# Minibinder variants against an N-acetyltransferase domain-containing protein

Target, an N-acetyltransferase domain-containing protein: MMDMLVRLYDLPDIEEDLRRLEREGFLIRRPGAYERHLVADWVGRNFSPKWVSEAKVAFGRQPISCYIATREKKILGFACYDVTARGFLGPMGVAEEVRRSGLGTVLLVSALKGLRELGYAYGVIGGVGPADFYARAVGAMPIEGSSPGIYMDILPEP

Starting minibinder, 87 residues: MSRRSRRRRNRRNRRELRRLIRQMQQLARHLDKEGDGFADDPYQQAHFAIHNAQRLLRSGAPVTDRHVRRASRLVRRVARRWGVKLD

This is the structural model for those sequences.
């Protein structure tokens, strides 16, 4: 498991993909503060308690440092930024049913733009599984020596 | 429980924990091939568990039934949730 570096000044244009997803009924936006419990619950049903904790950090910021994707008023994906640590992208994920729809890329770029707006020139994708996805999507490069990284000594789950 | 019983339990549990580490490594390899950000969470879960289990084994501390059960539950949960077949 490694971290990856992204040049935030070289992010791809997602406008056409965003318009297509919107025509398919997706809405990509920041959640409101009053939606925290809904986002946390959805993340907990689909992902680990660790990711729930990280997603909740996003709601302590204004603007909220998270994007969600919804369709028919159901959450189908999320992406956080600047929550695991400063300058980090993540956690992010999409529902099984919307895999390979381009939604993950749009959420990824939206969150990375959020990092850029905070003033970072480079972002870090922490604890990467599918390195090829991030390399193809946003030109991410491995950070040599980053395993186990900031996760060297974490408390075990019960 | 006698001192000899505790030693036998520890040896058995260390062997089982090493087996579970191999299964978690199999999970991680399978999940490496998933795209679209979908696999990061289960990959991270497996990697953290591998790291923690290896640290425990290196420390020389006794491996308890609880350690083995925790690792086993994780392996089963992740494999089931993400459709991974384990050896």
């Amino acid at each position: 498991m490694m971290d990856m570096l992204v040049r935030l000044y070289d992010l791809p244009d997602i406008e056409e993909d965003l318009r297509r997803l919107e025509r398919e009924g997706f809405l990509i936006r920041r959640p409101g503060a009053y939606e925290r419990h809904l986002v946390a619950d959805w993340v907990g049903r689909n992902f680990s308690p660790k990711w729930v904790s990280e997603a909740k950090v996003a709601f302590g910021r204004q603007p909220i440092s998270c994007y969600i994707a919804t369709r028919e008023k159901k959450i189908l994906g999320f992406a956080c930024y600047d929550v695991t640590a400063r300058g980090f992208l993540g956690p992010m994920g999409v529902a099984e049913e919307v895999r390979r729809s381009g939604l993950g890329t749009v959420l990824l770029v939206s969150a990375l733009k959020g990092l850029r707006e905070l003033g970072y020139a480079y972002g870090v994708i922490g604890g990467v599984g599918p390195a090829d996805f991030y390399a193809r999507a946003v030109g991410a490069m491995p950070i040599e020596g980053s395993s186990p990284g900031i996760y060297m000594d974490i408390l075990p789950e019960p | 429980m006698s001192r000899r019983s505790r030693r036998r339990r520890n040896r058995r549990n260390r062997r089982e924990l090493r087996r579970l580490i191999r299964q978690m490594q199999q999970l991680a390899r399978h999940l490496d091939k998933e795209g679209d950000g979908f696999a990061d969470d289960p990959y991270q879960q497996a990697h953290f568990a591998i790291h923690n289990a290896q640290r425990l084994l290196r420390s020389g501390a006794p491996v308890t039934d609880r350690h083995v059960r925790r690792a086993s539950r994780l392996v089963r949960r992740v494999a089931r949730r993400w459709g991974v077949k384990l050896d």

The site on the target included an aromatic patch (Phe47, Trp51, Phe133, Tyr134), the glycine-rich loop from Gly126 to Pro130, a charged edge (Glu96, Arg99, Arg100) and both ends of the chain. The binder laid helix 2 across this surface, with the preceding loop at the charged edge and helix 3 alongside. Nothing was measured in a lab: the structures were computed, and each effect was judged from those predictions.

## The start of helix 2 and the loop before it

Trial 1 combined D40G and D41M. With these adopted, the target was predicted to be held far more weakly. Binder Asp40 had hydrogen-bonded to target Tyr134 and the Gly129 backbone, while binder Asp41 had bonded to both the side chain and backbone of target Ser48. Neither new residue could supply such side-chain bonds, and glycine can loosen a helix. Either change might explain why the variant could not be placed reliably, and the starting design remained the incumbent.

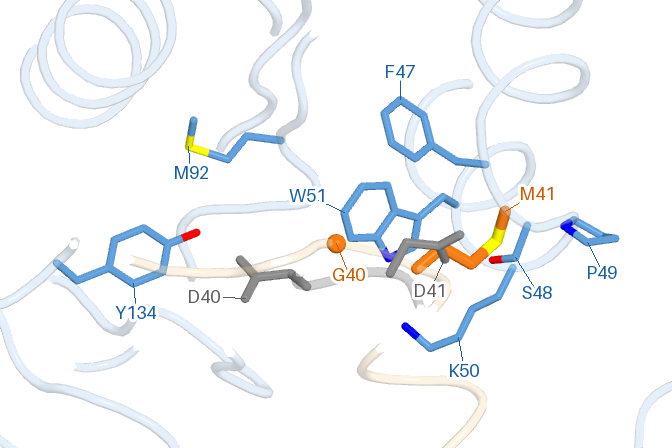
D40G and D41M overlaid on the earlier pose near target Ser48, Trp51 and Tyr134, with old side chains gray, new ones orange and target residues blue. In every panel, a dashed line is a polar contact in that particular model; some don't hold up in repeat predictions, and the text doesn't count them.

Trial 2 paired F38W with F48V. Predicted binding afterward was about unchanged. Binder Trp38 kept the phenylalanine's contacts with target Glu96 and Arg99, reached Phe47 and hydrogen-bonded to the Val94 backbone. Further along helix 2, Val48 touched only target Ile154, where the ring had also covered Met1, Lys50 and Tyr151. A gain may have offset a loss, and neither substitution was kept.

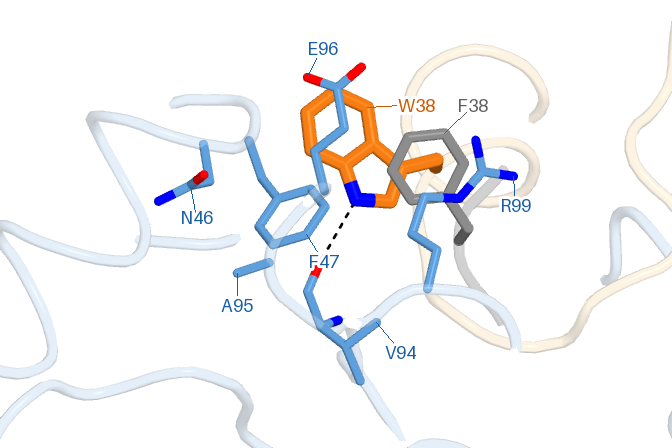
F38W beside target Phe47, Val94, Glu96 and Arg99.

Trial 3 introduced E34Q and H47A, following which the binder was expected to bind about as tightly as the incumbent. In the binder's loop, neutral Gln34 gave up the salt bridge to target Arg99. In helix 2, Ala47 still rested on target Met1, as the histidine had. Neither that bridge nor the imidazole ring seemed essential, and the incumbent stayed.

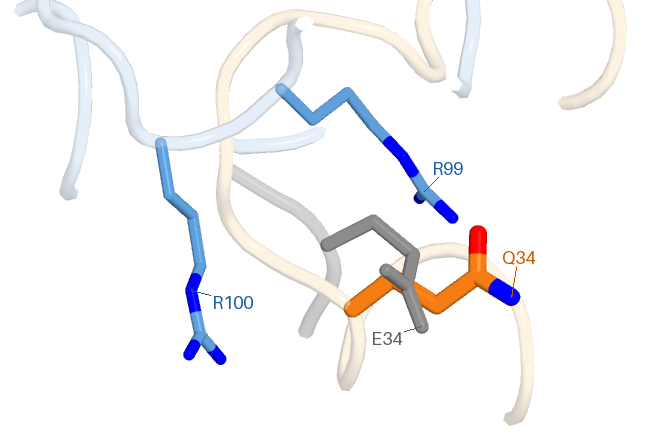
E34Q near target Arg99 and Arg100.

Trial 4 tested D40Q with W82F. Were they adopted, the modelled hold on the target would be about the same. Binder Gln40 kept the contacts with target Trp51 and Gly129, lost Tyr134, and reached Val128, Pro130 and the Gly127 backbone. In helix 3, Phe82 lost the tryptophan's contact with target Phe47. The effects may have cancelled, and the pair was set aside.

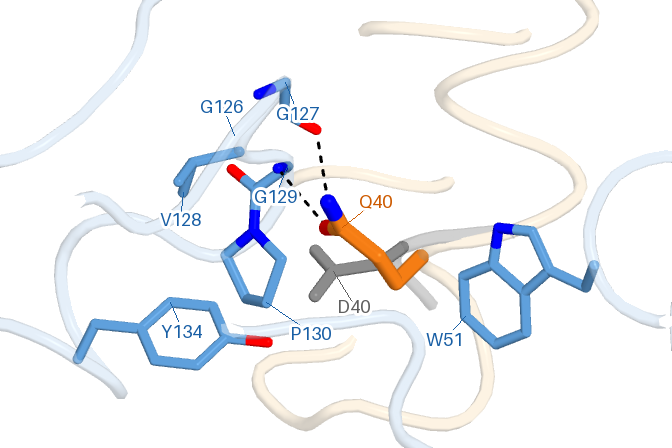
D40Q among target Trp51, Tyr134 and the Gly126 to Pro130 loop.

Trial 5 made G35Y and D36L. Computed binding afterward was greatly reduced. Binder Gly35 had only grazed target Arg99, Pro130 and Phe133, while binder Asp36 had lain against target Phe133 and hydrogen-bonded to the Arg100 backbone. No dependable complex emerged, and both were dropped. Added bulk, lost glycine flexibility or the missing carboxylate could each have disturbed the loop.

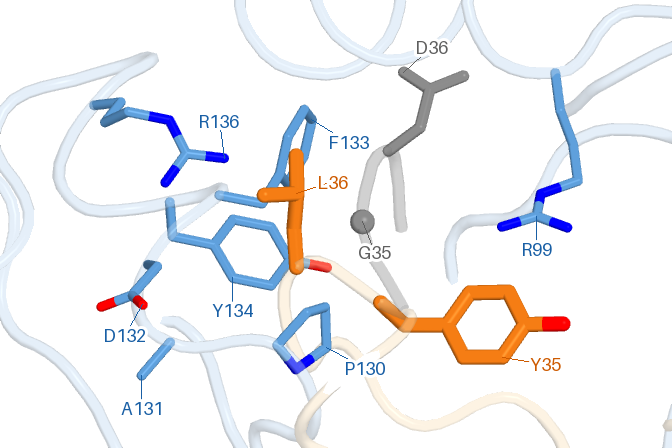
G35Y and D36L overlaid on the earlier pose near target Arg99, Pro130 and Phe133.

Trial 6 made F38N alone. Following it, the binder was predicted to bind more tightly. Binder Phe38 had leaned on target Glu96 and Arg99, whereas Asn38 settled against target Phe47, Gly93 and Val94 and hydrogen-bonded to the Val94 backbone. A compact amide probably suited this strand better than a phenyl ring. Tryptophan had also bonded there in trial 2, but its bulk or the accompanying F48V may have hidden any benefit. The F38N variant became the incumbent.

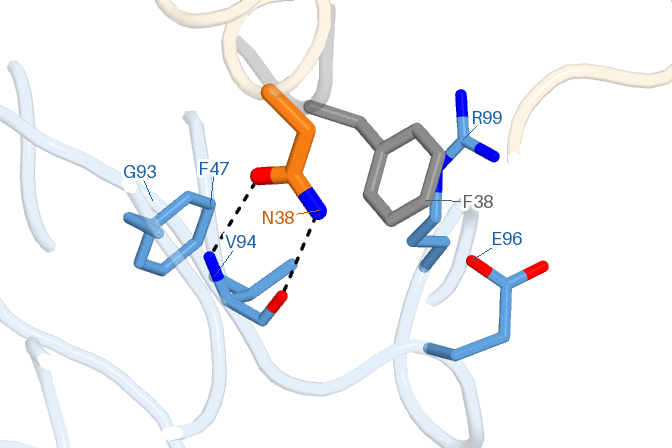
F38N beside target Phe47, Gly93 and Val94.

## The charged edge and the target's C-terminal tail

Trial 7 combined D36Q and H51V. With both in place, the predicted hold on the target was far weaker. In the incumbent, binder Asp36 formed a salt bridge with target Arg99, and binder His51 lay against target Met152 and bonded to its backbone. Glutamine lacked the charge and valine the polar ring, so attachments at both ends of helix 2 may have gone. The variant had no trustworthy placement and was discarded.

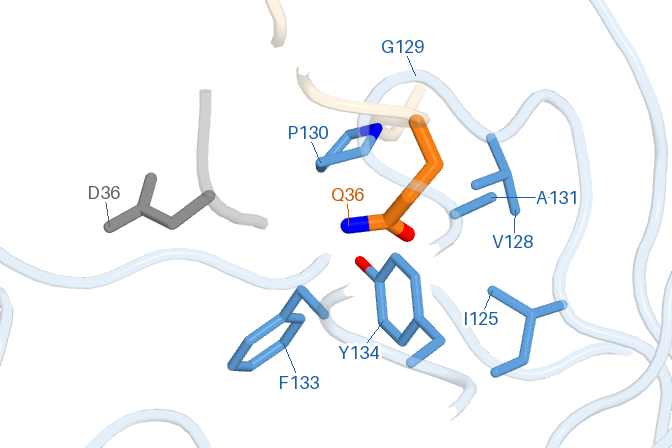
D36Q overlaid on the earlier pose, with target Pro130, Phe133 and Tyr134.

Trial 8 paired F48Y with R70E. Predicted binding afterward was reduced. Binder Tyr48 kept the same target neighbors as the phenylalanine: Met1, Lys50, Tyr151 and Ile154. In helix 3, Glu70 lost the arginine's packing against target Pro156 and its bond to the Glu157 backbone. An acid near that acidic tail was a plausible cause, though a cost from the tyrosine hydroxyl could not be excluded. Neither was kept.

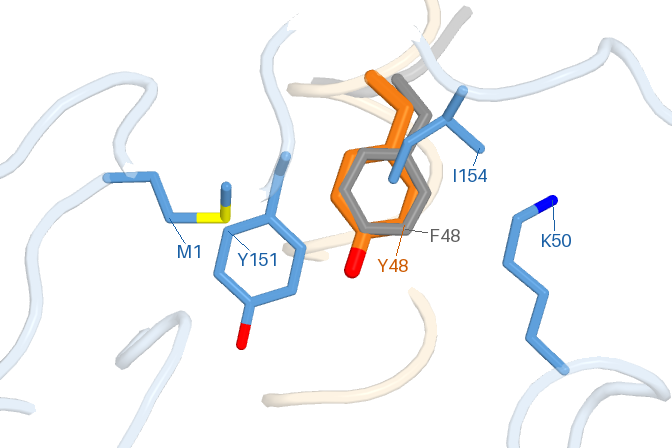
F48Y among target Met1, Lys50, Tyr151 and Ile154.

Trial 9 tested D36W alone, following which the binder was expected to bind far less tightly. Binder Trp36 lay against target Val94 and Arg99, but the salt bridge was gone, as was the bond from binder Gln44 to target Lys50. Aromatic packing apparently could not replace a small acid at this basic edge. Asp36 stayed.

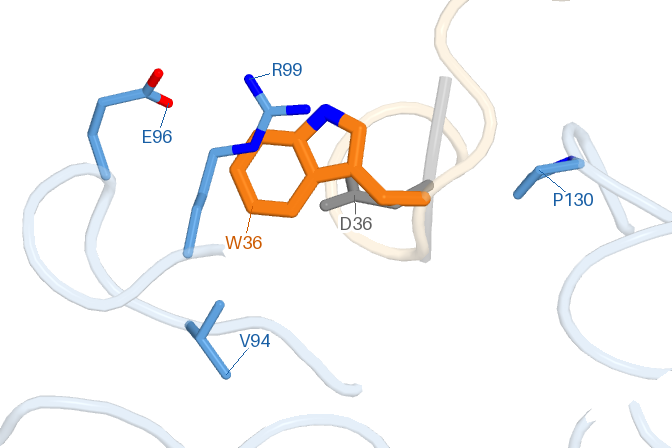
D36W near target Val94, Glu96 and Arg99.

## Around target Ser48 and the glycine-rich loop

Trial 10 made D41A and R73K. Were they adopted, the target would be held more weakly, by prediction. Binder Ala41 still touched target Phe47 and Trp51 but lost the hydrogen bonds to Ser48, which also parted from binder Gln45. In helix 3, Lys73 lost the arginine's bond to the target Pro158 backbone. Either polar loss could have mattered, and the incumbent stood.

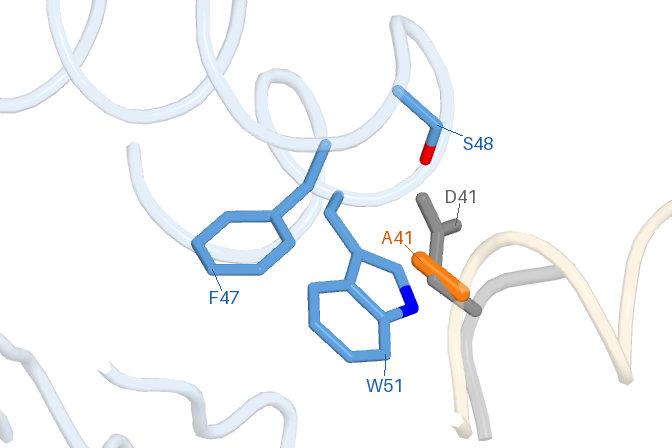
D41A beside target Phe47, Ser48 and Trp51.

Trial 11 combined D32E and D36N. Modelled binding afterward was sharply reduced. Binder Asp32, in helix 1, had only brushed target Gly129 and Pro130. Binder Asn36 preserved the aspartate's shape without the charge that had paired with target Arg99. That missing charge seemed the likelier cause, although the variant's placement was too uncertain to inspect. The pair was rejected.

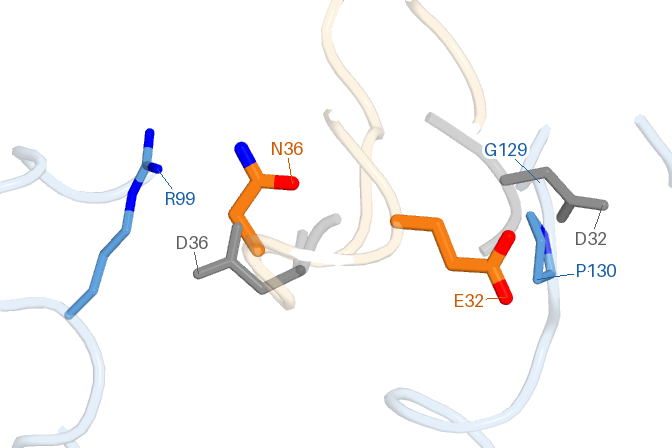
D32E and D36N with target Arg99, Gly129 and Pro130.

Trial 12 introduced G35L and Q44L. Following these, the binder was predicted to bind far less tightly. Binder Gln44 had hydrogen-bonded to target Lys50, Trp51 and the backbones of Gly126 and Gly127, which a leucine side chain could not do. Binder Gly35 had made no lasting contact, but its flexibility may have shaped the loop. No reliable arrangement was found, and neither substitution was retained.

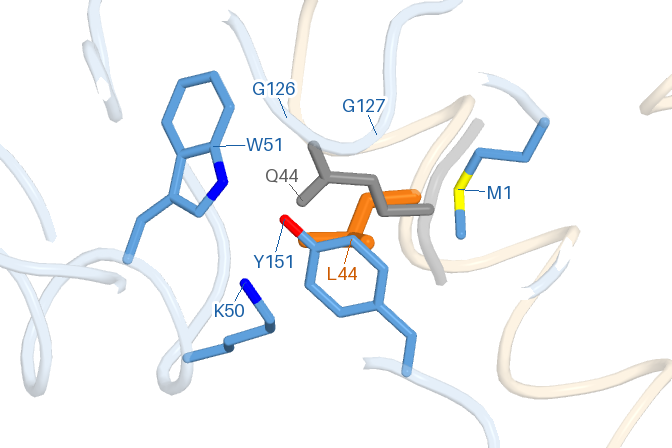
Q44L overlaid on the earlier pose near target Lys50, Trp51, Gly126 and Gly127.

Trial 13 tested D36A with D41V. With these adopted, the computed hold on the target was far weaker. They removed the binder carboxylates that had engaged target Arg99 and Ser48, and valine is also a poor helix former. Both changes could have contributed to the lack of a credible complex. The incumbent was unchanged.

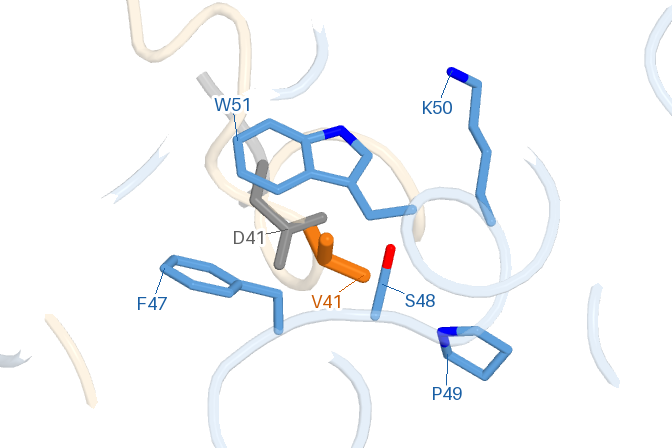
D41V overlaid on the earlier pose near target Phe47, Ser48 and Trp51.

Trial 14 paired D32E with D40Q. Predicted binding afterward was improved. Binder Gln40 kept the aspartate's contacts with target Trp51 and Tyr134, reached Pro130, and bonded to the Gly126 and Gly127 backbones in place of Gly129. Binder Glu32 only skimmed the target. Nearby, binder Glu34 gained a salt bridge to target Arg100 and binder Ala39 met target Pro130, though binder Gln44 lost its bond to target Lys50.

The longer amide may have fitted the glycine-rich loop better, a benefit W82F could have masked in trial 4, but neither substitution was tested alone. Tolerance of Glu32 here also pointed to D36N as the liability in trial 11. D32E and D40Q both entered the incumbent.

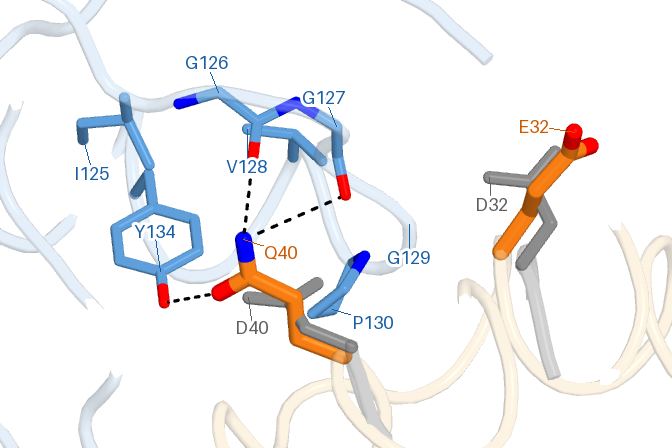
D32E and D40Q with target Gly126, Gly127, Pro130 and Tyr134.

Trial 15 made G37P and R70P, following which the binder was expected to bind more tightly. Binder Gly37 had scarcely reached the target, whereas Pro37 nestled against target Met92 and Phe133. Binder Pro70 kept contact with target Pro158 but lost the arginine's backbone bonds to Glu157 and Pro158. Binder Gln40 exchanged its bond to target Tyr134 for one to the Gly129 backbone.

Proline often suits the start of a helix, so Pro37 may have added both rigidity and nonpolar packing. The contacts suggested no benefit from Pro70, but the two effects were not separated. Both were kept.

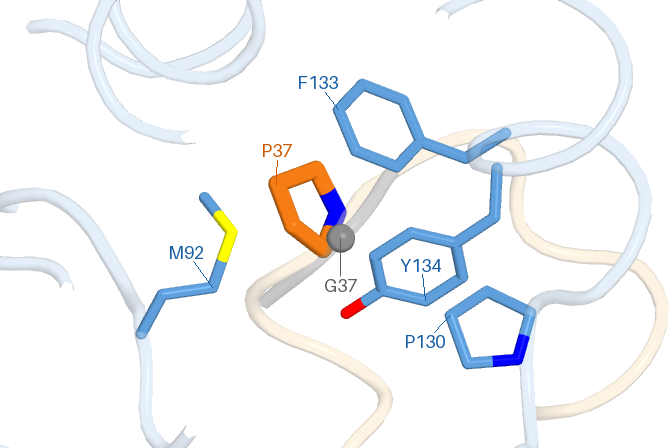
G37P beside target Met92, Pro130, Phe133 and Tyr134.

## The whole interface

The best design carried D32E, G37P, F38N, D40Q and R70P. It was predicted to bind far better than the start, with a confidently modelled interface.

Final sequence: MSRRSRRRRNRRNRRELRRLIRQMQQLARHLEKEGDPNAQDPYQQAHFAIHNAQRLLRSGAPVTDRHVRPASRLVRRVARRWGVKLD

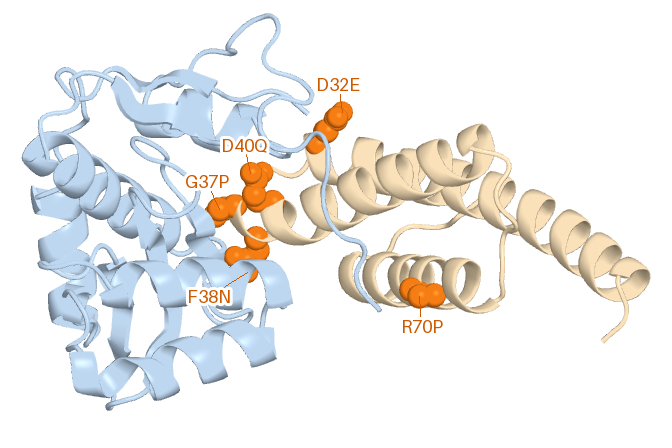
The final complex, with the target pale blue, the binder pale orange and side chains that differ from the start as orange spheres.

The predictions favored a polar face on binder helix 2. Asn38 met the target's Val94 backbone, Gln40 and Gln44 met its glycine-rich loop and Trp51, and Asp41 met its Ser48. In the binder's loop they favored the small acid Asp36 opposite target Arg99, and every variant that replaced it fared far worse. Nonpolar packing came from binder Pro37 against target Met92 and Phe133, and from the rings of binder Tyr43 and Phe48 around target Met1.

The predictions disfavored neutral or bulky residues at binder position 36, nonpolar ones at 41 or 44, large ones at 35, and the variants carrying Gly40, Val51 or Glu70. Only positions 36 and 38 were changed in isolation, so the other preferences remained inferences from contacts and paired substitutions.